Researcher: Which surface of YgiN, a bacterial quinol monooxygenase, does this nanobody cover?

The target sequence is MAQRLTVEFFVKAGMEADFEALALPAAARVRADDPGCLQYHFFHALGDSTKYVLVEAWDTAENLAAHGASPAIAGMRELGPLLAERSILHRYED

The starting nanobody is QVQLVESGGGSVQAGGSLRLSCAASGETDVIEAVGWFRQAPGKEREGVAALDWDDGSTYYADSVKGRFTVSLDNAKNTVYLQMNSLKPEDTALYYCAAEYWPLYNRLWPKEYSYWGQGTQVTVSA

Here is the predicted structure of the unmutated complex.
Amino acid sequence: MAQRLTVEFFVKAGMEADFEALALPAAARVRADDPGCLQYHFFHALGDSTKYVLVEAWDTAENLAAHGASPAIAGMRELGPLLAERSILHRYED
Amino acid sequence: QVQLVESGGGSVQAGGSLRLSCAASGETDVIEAVGWFRQAPGKEREGVAALDWDDGSTYYADSVKGRFTVSLDNAKNTVYLQMNSLKPEDTALYYCAAEYWPLYNRLWPKEYSYWGQGTQVTVSA
């Protein structure tokens, strides 16, 4: 079953450019390297410069689980210190 | 970033109890989860117990369910592991770890980025 996620991120004010500079290459690495990745893109909220949403799609739950331990996600985890608030993750099957 | 310091390790006879502490300092507001992990000589590091920082939801490895309890003292930014009914098989170096990023498996060491130095627990027969 395909797995779909949205992850809302709230970045420290003034750190938006630093977040994007790290997040864009890290997301590209996930799309290139992690098996079963169907979508992995950041979107920016209109009217709120500090809010981003990562939209993910994975072909199987097994490949999503493997992503959680992959070398590629390690680059995403380096973004953690730029967060002002804890992220909000929603997961769906289709 | 967060810094983690474990304490409370020691030697105890089988059937005894110990309480480990993991003091968190630095950027603690955005912690997603804290976990306890252990590594015995010659074995891989394994998840023991974890909790979500925001609501206190807890997670346990099957091998410790009913014997170990993880808890958070928000005022002290300290996570505890109460270990009861200890067995020789519980002998290990115990680590706490924290992560800011969303986790898929709270008991999986590879999902945690920040680690303490460890505290030794020895359980004699």

Modeller: It covers helices, strands and an adjoining loop. CDR3 reaches the target's helices from L64 to P81 and its strand residues F9 and L89, while CDR1 and CDR2 meet the loop around R86. Numbering is sequential along each chain, not an antibody scheme. All structures and binding effects here are inferred by computation, not observed.

Researcher: What does the first step, D29W+Y104T in the binder, do?

Modeller: It is expected to give a much weaker binder than the start. D29's backbone hydrogen bond to the target's R86 disappears. Y104 lies against the target's L64, H67 and G68, whereas threonine only grazes that helix. Either loss could matter.

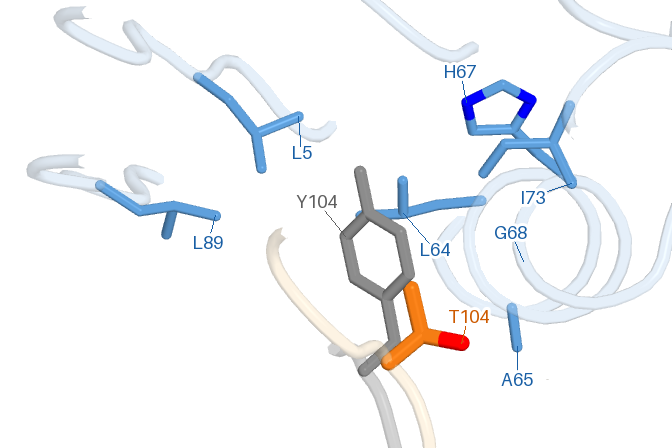
Y104T near the target's L64, H67 and G68, with the old side chain gray, the new one orange and target residues blue. Throughout, dashed lines are the polar contacts of just the one model drawn; the text follows the consensus of the predictions, so the two can differ.

Researcher: And E99N+Y104S, both in CDR3?

Modeller: Again, a much weaker binder is expected. The mutations replace the glutamate beside the target's R77 and the ring against its helix. The variant cannot be placed reliably, so its contacts are unknown.

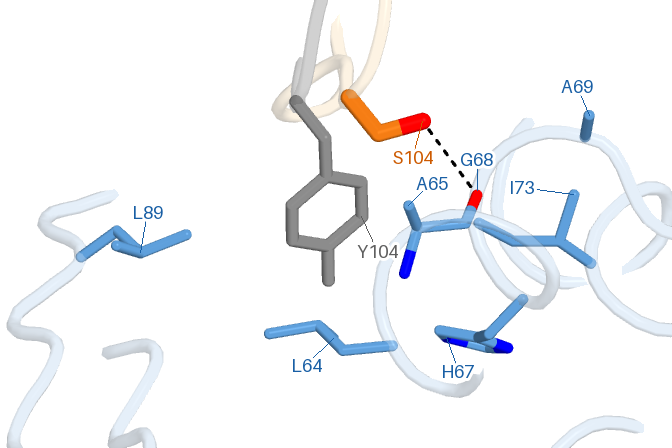
Y104S near the target's L64, H67 and G68.

Researcher: What about Y100L?

Modeller: This is expected to be a stronger binder, and it becomes the current lead. Like tyrosine, leucine rests on the target's G80 and P81, and a compact aliphatic group may fit that nonpolar spot better. The binder also gains contacts with the target's R86, through W53 and the backbone of I31.

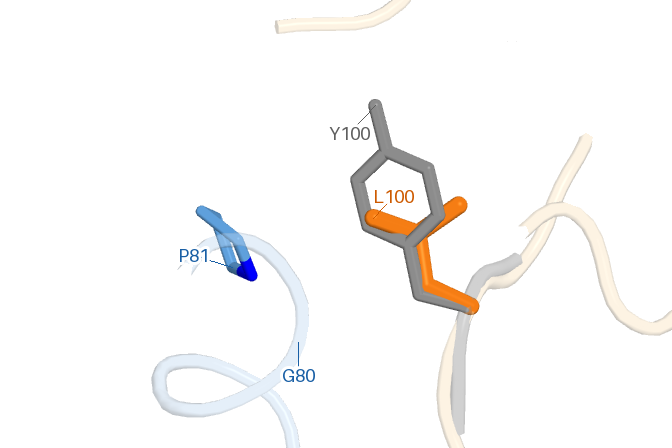
Y100L beside the target's G80 and P81.

Researcher: With L100 carried forward, how does E27M+W101Q fare?

Modeller: We expect a far weaker binder. E27 in CDR1 forms a salt bridge with the target's K12, while methionine finds no steady partner. W101 in CDR3 nestles among the target's F9, M76, R77, L79 and L83, but polar glutamine merely brushes R86, and the nanobody docks differently.

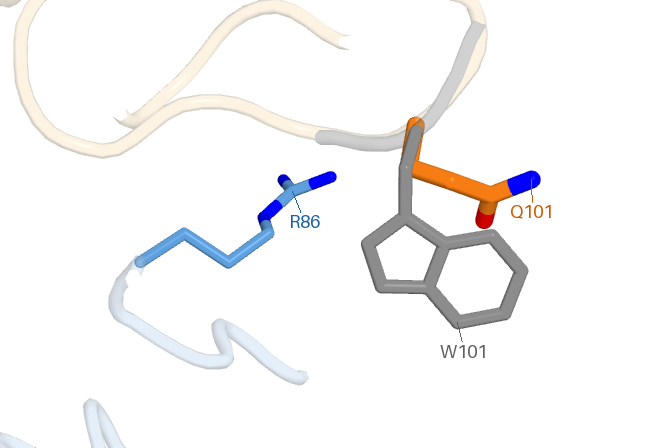
W101Q near the target's R86, with the old binder overlaid on the new pose.

Researcher: What happens with L100A?

Modeller: A much weaker binder is predicted. Alanine loses leucine's contact with the target's G80 and P81 and only skims L83. A methyl group is probably too short to cover the spot.

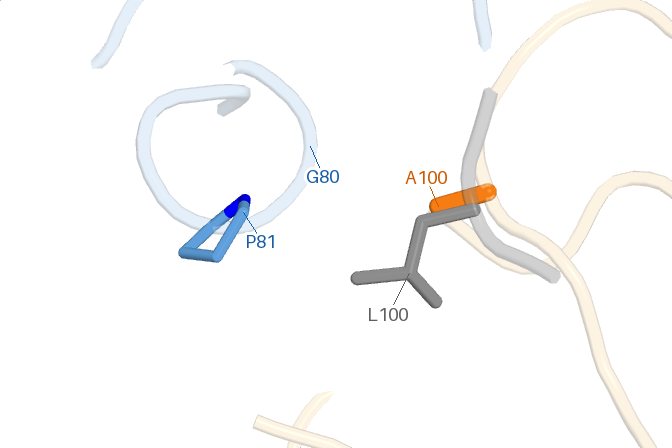
L100A beside the target's G80 and P81.

Researcher: And Y104T by itself?

Modeller: That is expected to be a weaker binder. In the current lead, Y104 hydrogen-bonds to the target's E56 and touches L64, H67, G68 and I73. Threonine keeps L64 and G68 and bonds to A65's backbone, but apparently cannot replace the ring's reach.

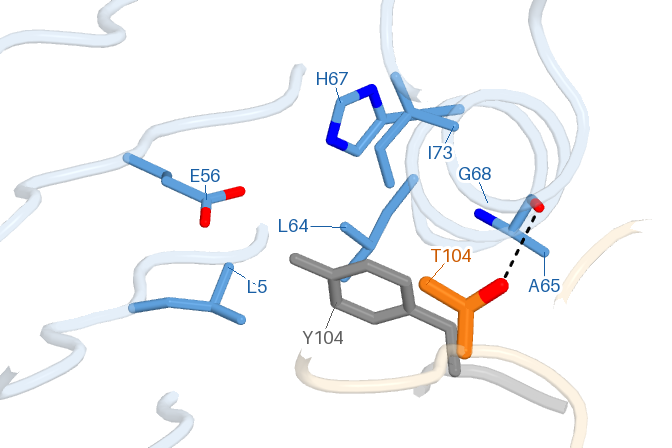
Y104T among the target's E56, L64, A65, H67, G68 and I73.

Researcher: How about L100F+E111R?

Modeller: The expectation is a far weaker binder, with no dependable pose. E111 in CDR3 forms a salt bridge with the target's R77, so arginine could bring repulsion. Phenylalanine also changes the shape facing G80 and P81, and the effects cannot be separated.

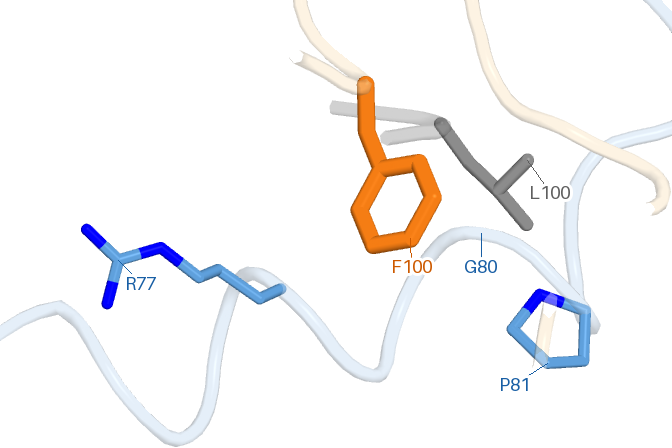
L100F near the target's R77, G80 and P81.

Researcher: What does W101L+E111D give?

Modeller: It too is expected to be a much weaker binder. Leucine offers the target's hydrophobic pocket less surface than tryptophan, and aspartate keeps the charge with less reach toward R77. Without a trustworthy pose, both explanations are conjecture.

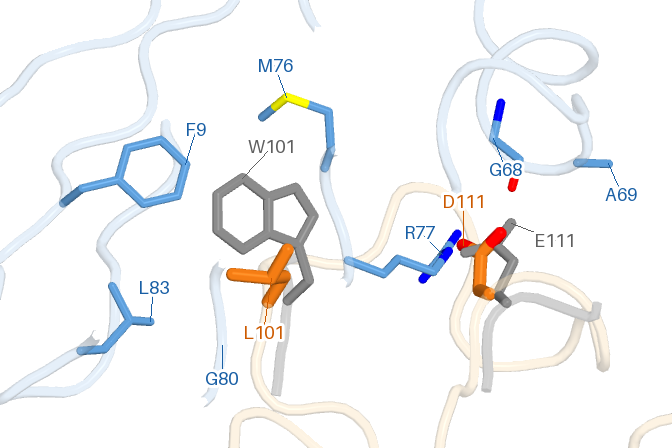
W101L+E111D near the target's F9, M76, R77 and L83.

Researcher: And I31V in CDR1?

Modeller: It is expected to bind about equally well, so the current lead stays. Either residue bonds to the target's R86 through the backbone, which may be why trimming the side chain matters little. New contacts from the binder's T28 and V30 bring no clear benefit.

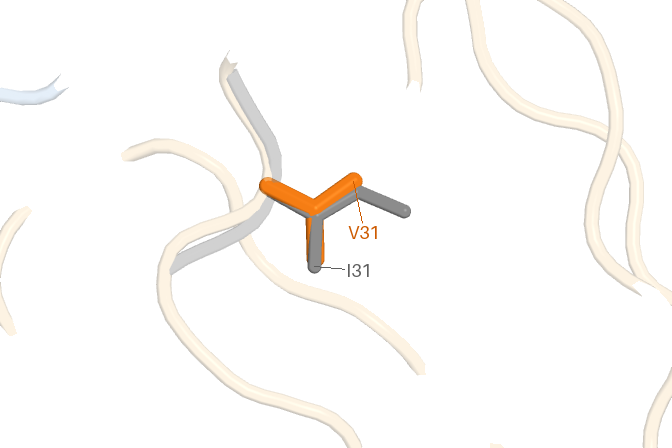
I31V, with no target residue near enough to be drawn.

Researcher: What about V30L+D54W?

Modeller: This pair is expected to make a far weaker binder. Leucine in CDR1 extends valine's contact from the target's E85 to L83 and A84, and tryptophan in CDR2 touches R86 as aspartate does. However, R86 loses the binder's W53 and its backbone bonds with D29 and I31. The added bulk may disturb that arrangement, despite a new salt bridge from the binder's E32.

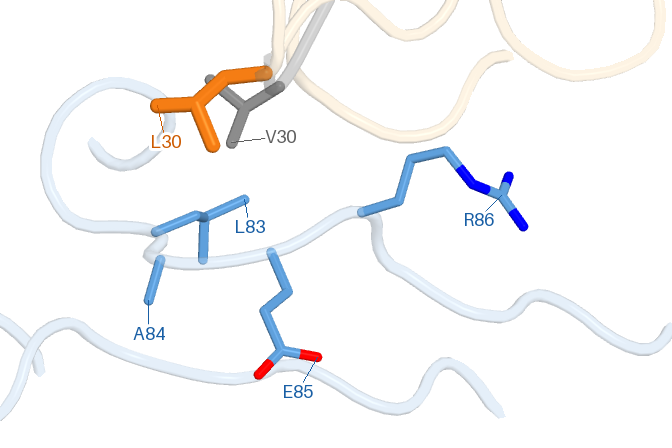
V30L beside the target's L83, A84, E85 and R86.

Researcher: How does P102I in CDR3 do?

Modeller: We expect a weaker binder. Proline sits against the target's strand residues F9 and L89. Isoleucine trades F9 for V7 and adds a backbone bond to R77. Losing F9, or proline's stiffening of the loop, could explain the cost.

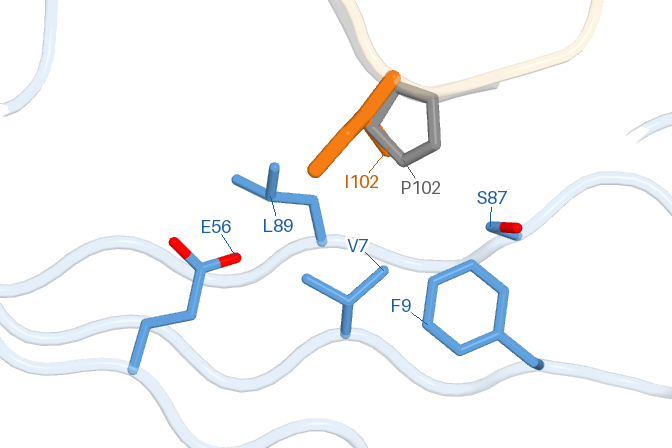
P102I near the target's V7, F9 and L89.

Researcher: And E32M+Y104F?

Modeller: Neither a stronger nor a weaker binder is expected, and the pair is not kept. Methionine in CDR1 settles against the target's R86 and S87, which glutamate hardly reaches. Phenylalanine loses E56 and I73, but keeps L64, H67 and G68 and adds L5. The ring may matter more than the hydroxyl, though methionine could mask a loss.

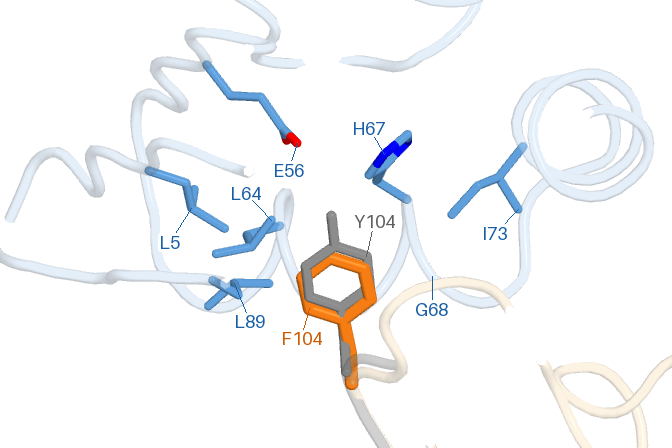
Y104F among the target's L5, E56, L64, H67 and G68.

Researcher: What comes of E27Q+I31V?

Modeller: A stronger binder is expected, and this becomes the current lead. Glutamine gives up the salt bridge with the target's K12 to lie against P81 and hydrogen-bond to its backbone, which suits a neutral amide. V31 keeps the backbone bond to R86, the binder's T28 adds another, and W101 reaches the target's F19. Since I31V alone changes little, E27Q probably makes the difference, at least alongside V31.

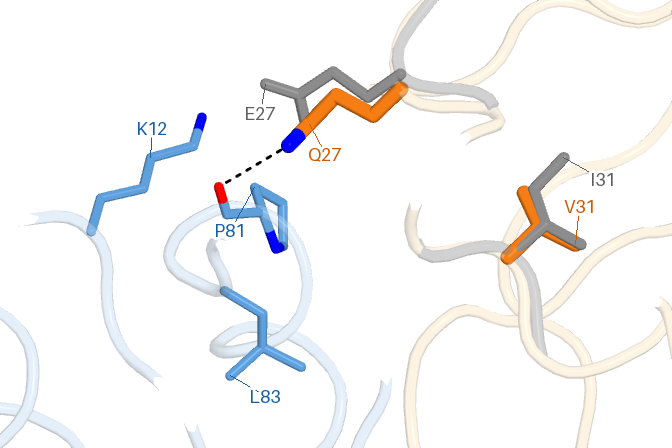
E27Q+I31V with the target's K12, P81 and L83.

Researcher: With Q27, V31 and L100 in place, what does L100F+Y114N do?

Modeller: It is expected to produce a much weaker binder. Both CDR3 positions face the target's P81, L100 closely and Y114 only glancingly. No reliable pose emerges to show which mutation is responsible.

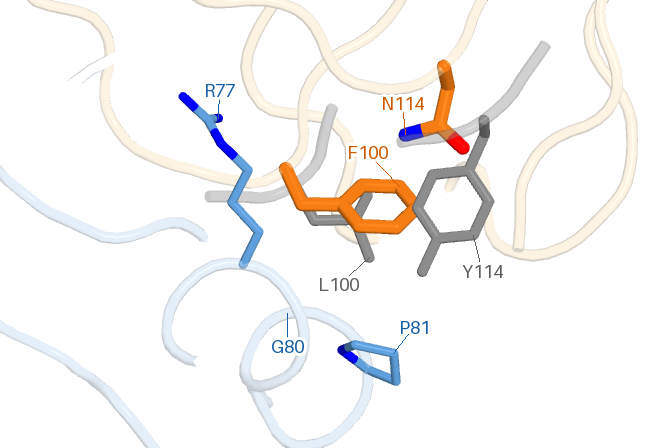
L100F beside the target's R77, G80 and P81.

Researcher: And V30R?

Modeller: The prediction is a far weaker binder. Valine touches the target's A84 and E85. Arginine bonds to the backbone of L83 and A84, but brings its positive charge near the target's K12, and repulsion may outweigh those bonds. The binder also loses D54's contact with R86 and the backbone bond that P102 makes to R77 in the current lead.

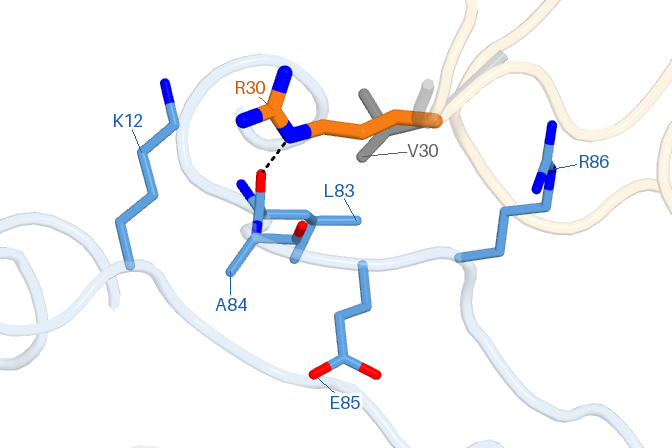
V30R near the target's K12, L83, A84 and E85.

Researcher: What about W101M?

Modeller: This is expected to be a much weaker binder. Methionine keeps the target's F9, M76, R77, L79 and G80 but misses F19 and L83, and the binder's E32 loses the hydrogen bonds it makes to S87 in the current lead. Hydrophobicity alone seems insufficient without the broad indole ring.

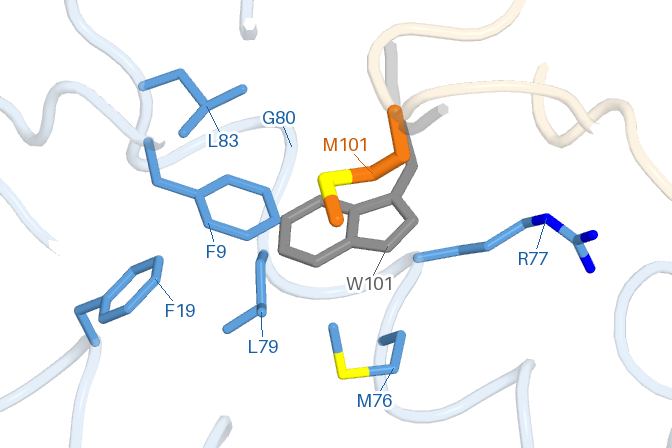
W101M among the target's F9, F19, M76, L79 and L83.

Researcher: How does P102G+K110Y fare?

Modeller: Expect a far weaker binder. Glycine removes the ring touching the target's F9 and may loosen CDR3, while tyrosine replaces the lysine against A69. The pose is too uncertain to apportion the loss.

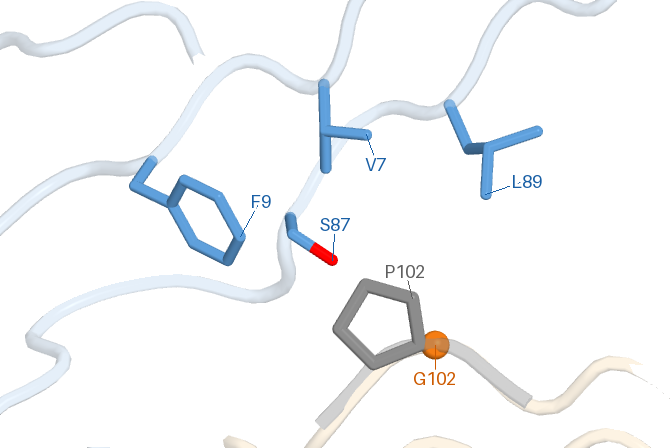
P102G near the target's F9 and L89, with the variant overlaid on the earlier design's pose.

Researcher: And L100W?

Modeller: A much weaker binder is expected, again without a credible pose. Tryptophan may be too large for leucine's place against the target's G80 and P81. Tyrosine is accommodated there at the start, however, so this is no simple ban on rings.

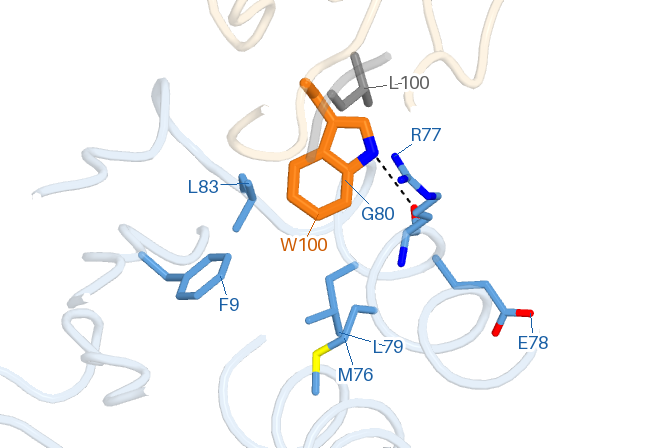
L100W near the target's M76, R77, L79, G80 and L83.

Researcher: Which design is best overall?

Modeller: The one carrying E27Q+I31V+Y100L. It is expected to be a much stronger binder than the start, and its interface is modelled with confidence.

Its sequence is QVQLVESGGGSVQAGGSLRLSCAASGQTDVVEAVGWFRQAPGKEREGVAALDWDDGSTYYADSVKGRFTVSLDNAKNTVYLQMNSLKPEDTALYYCAAELWPLYNRLWPKEYSYWGQGTQVTVSA

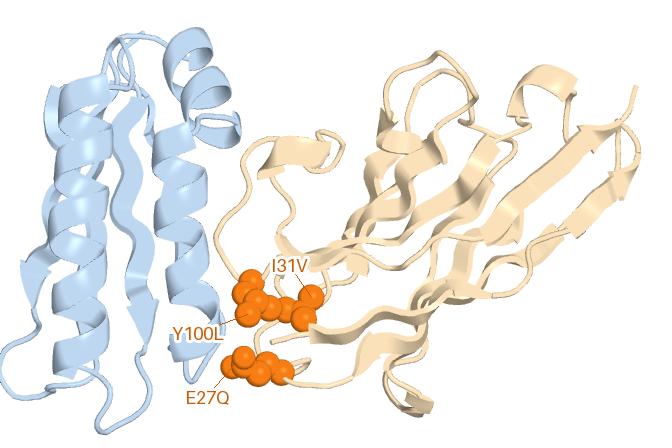
The final complex, with the target pale blue, the binder pale orange and the side chains that differ from the start as orange spheres.

Researcher: So what does this target want from a binder?

Modeller: The predictions favor a CDR3 that fits closely. That means tryptophan at 101 in the pocket around the target's F9, F19, M76, L79 and L83, leucine at 100 against G80 and P81, proline at 102 beside F9, and an aromatic ring at 104 along L64 to G68. Glutamate at 111 complements the target's R77, although it is never changed alone.

In CDR1, they favor glutamine at 27 beside the target's P81, valine at 30, and a backbone positioned to bond with R86, with either valine or isoleucine at 31. They argue against smaller side chains at 101 and 104, a tiny or very bulky one at 100, and positive charge at 30, near the target's K12.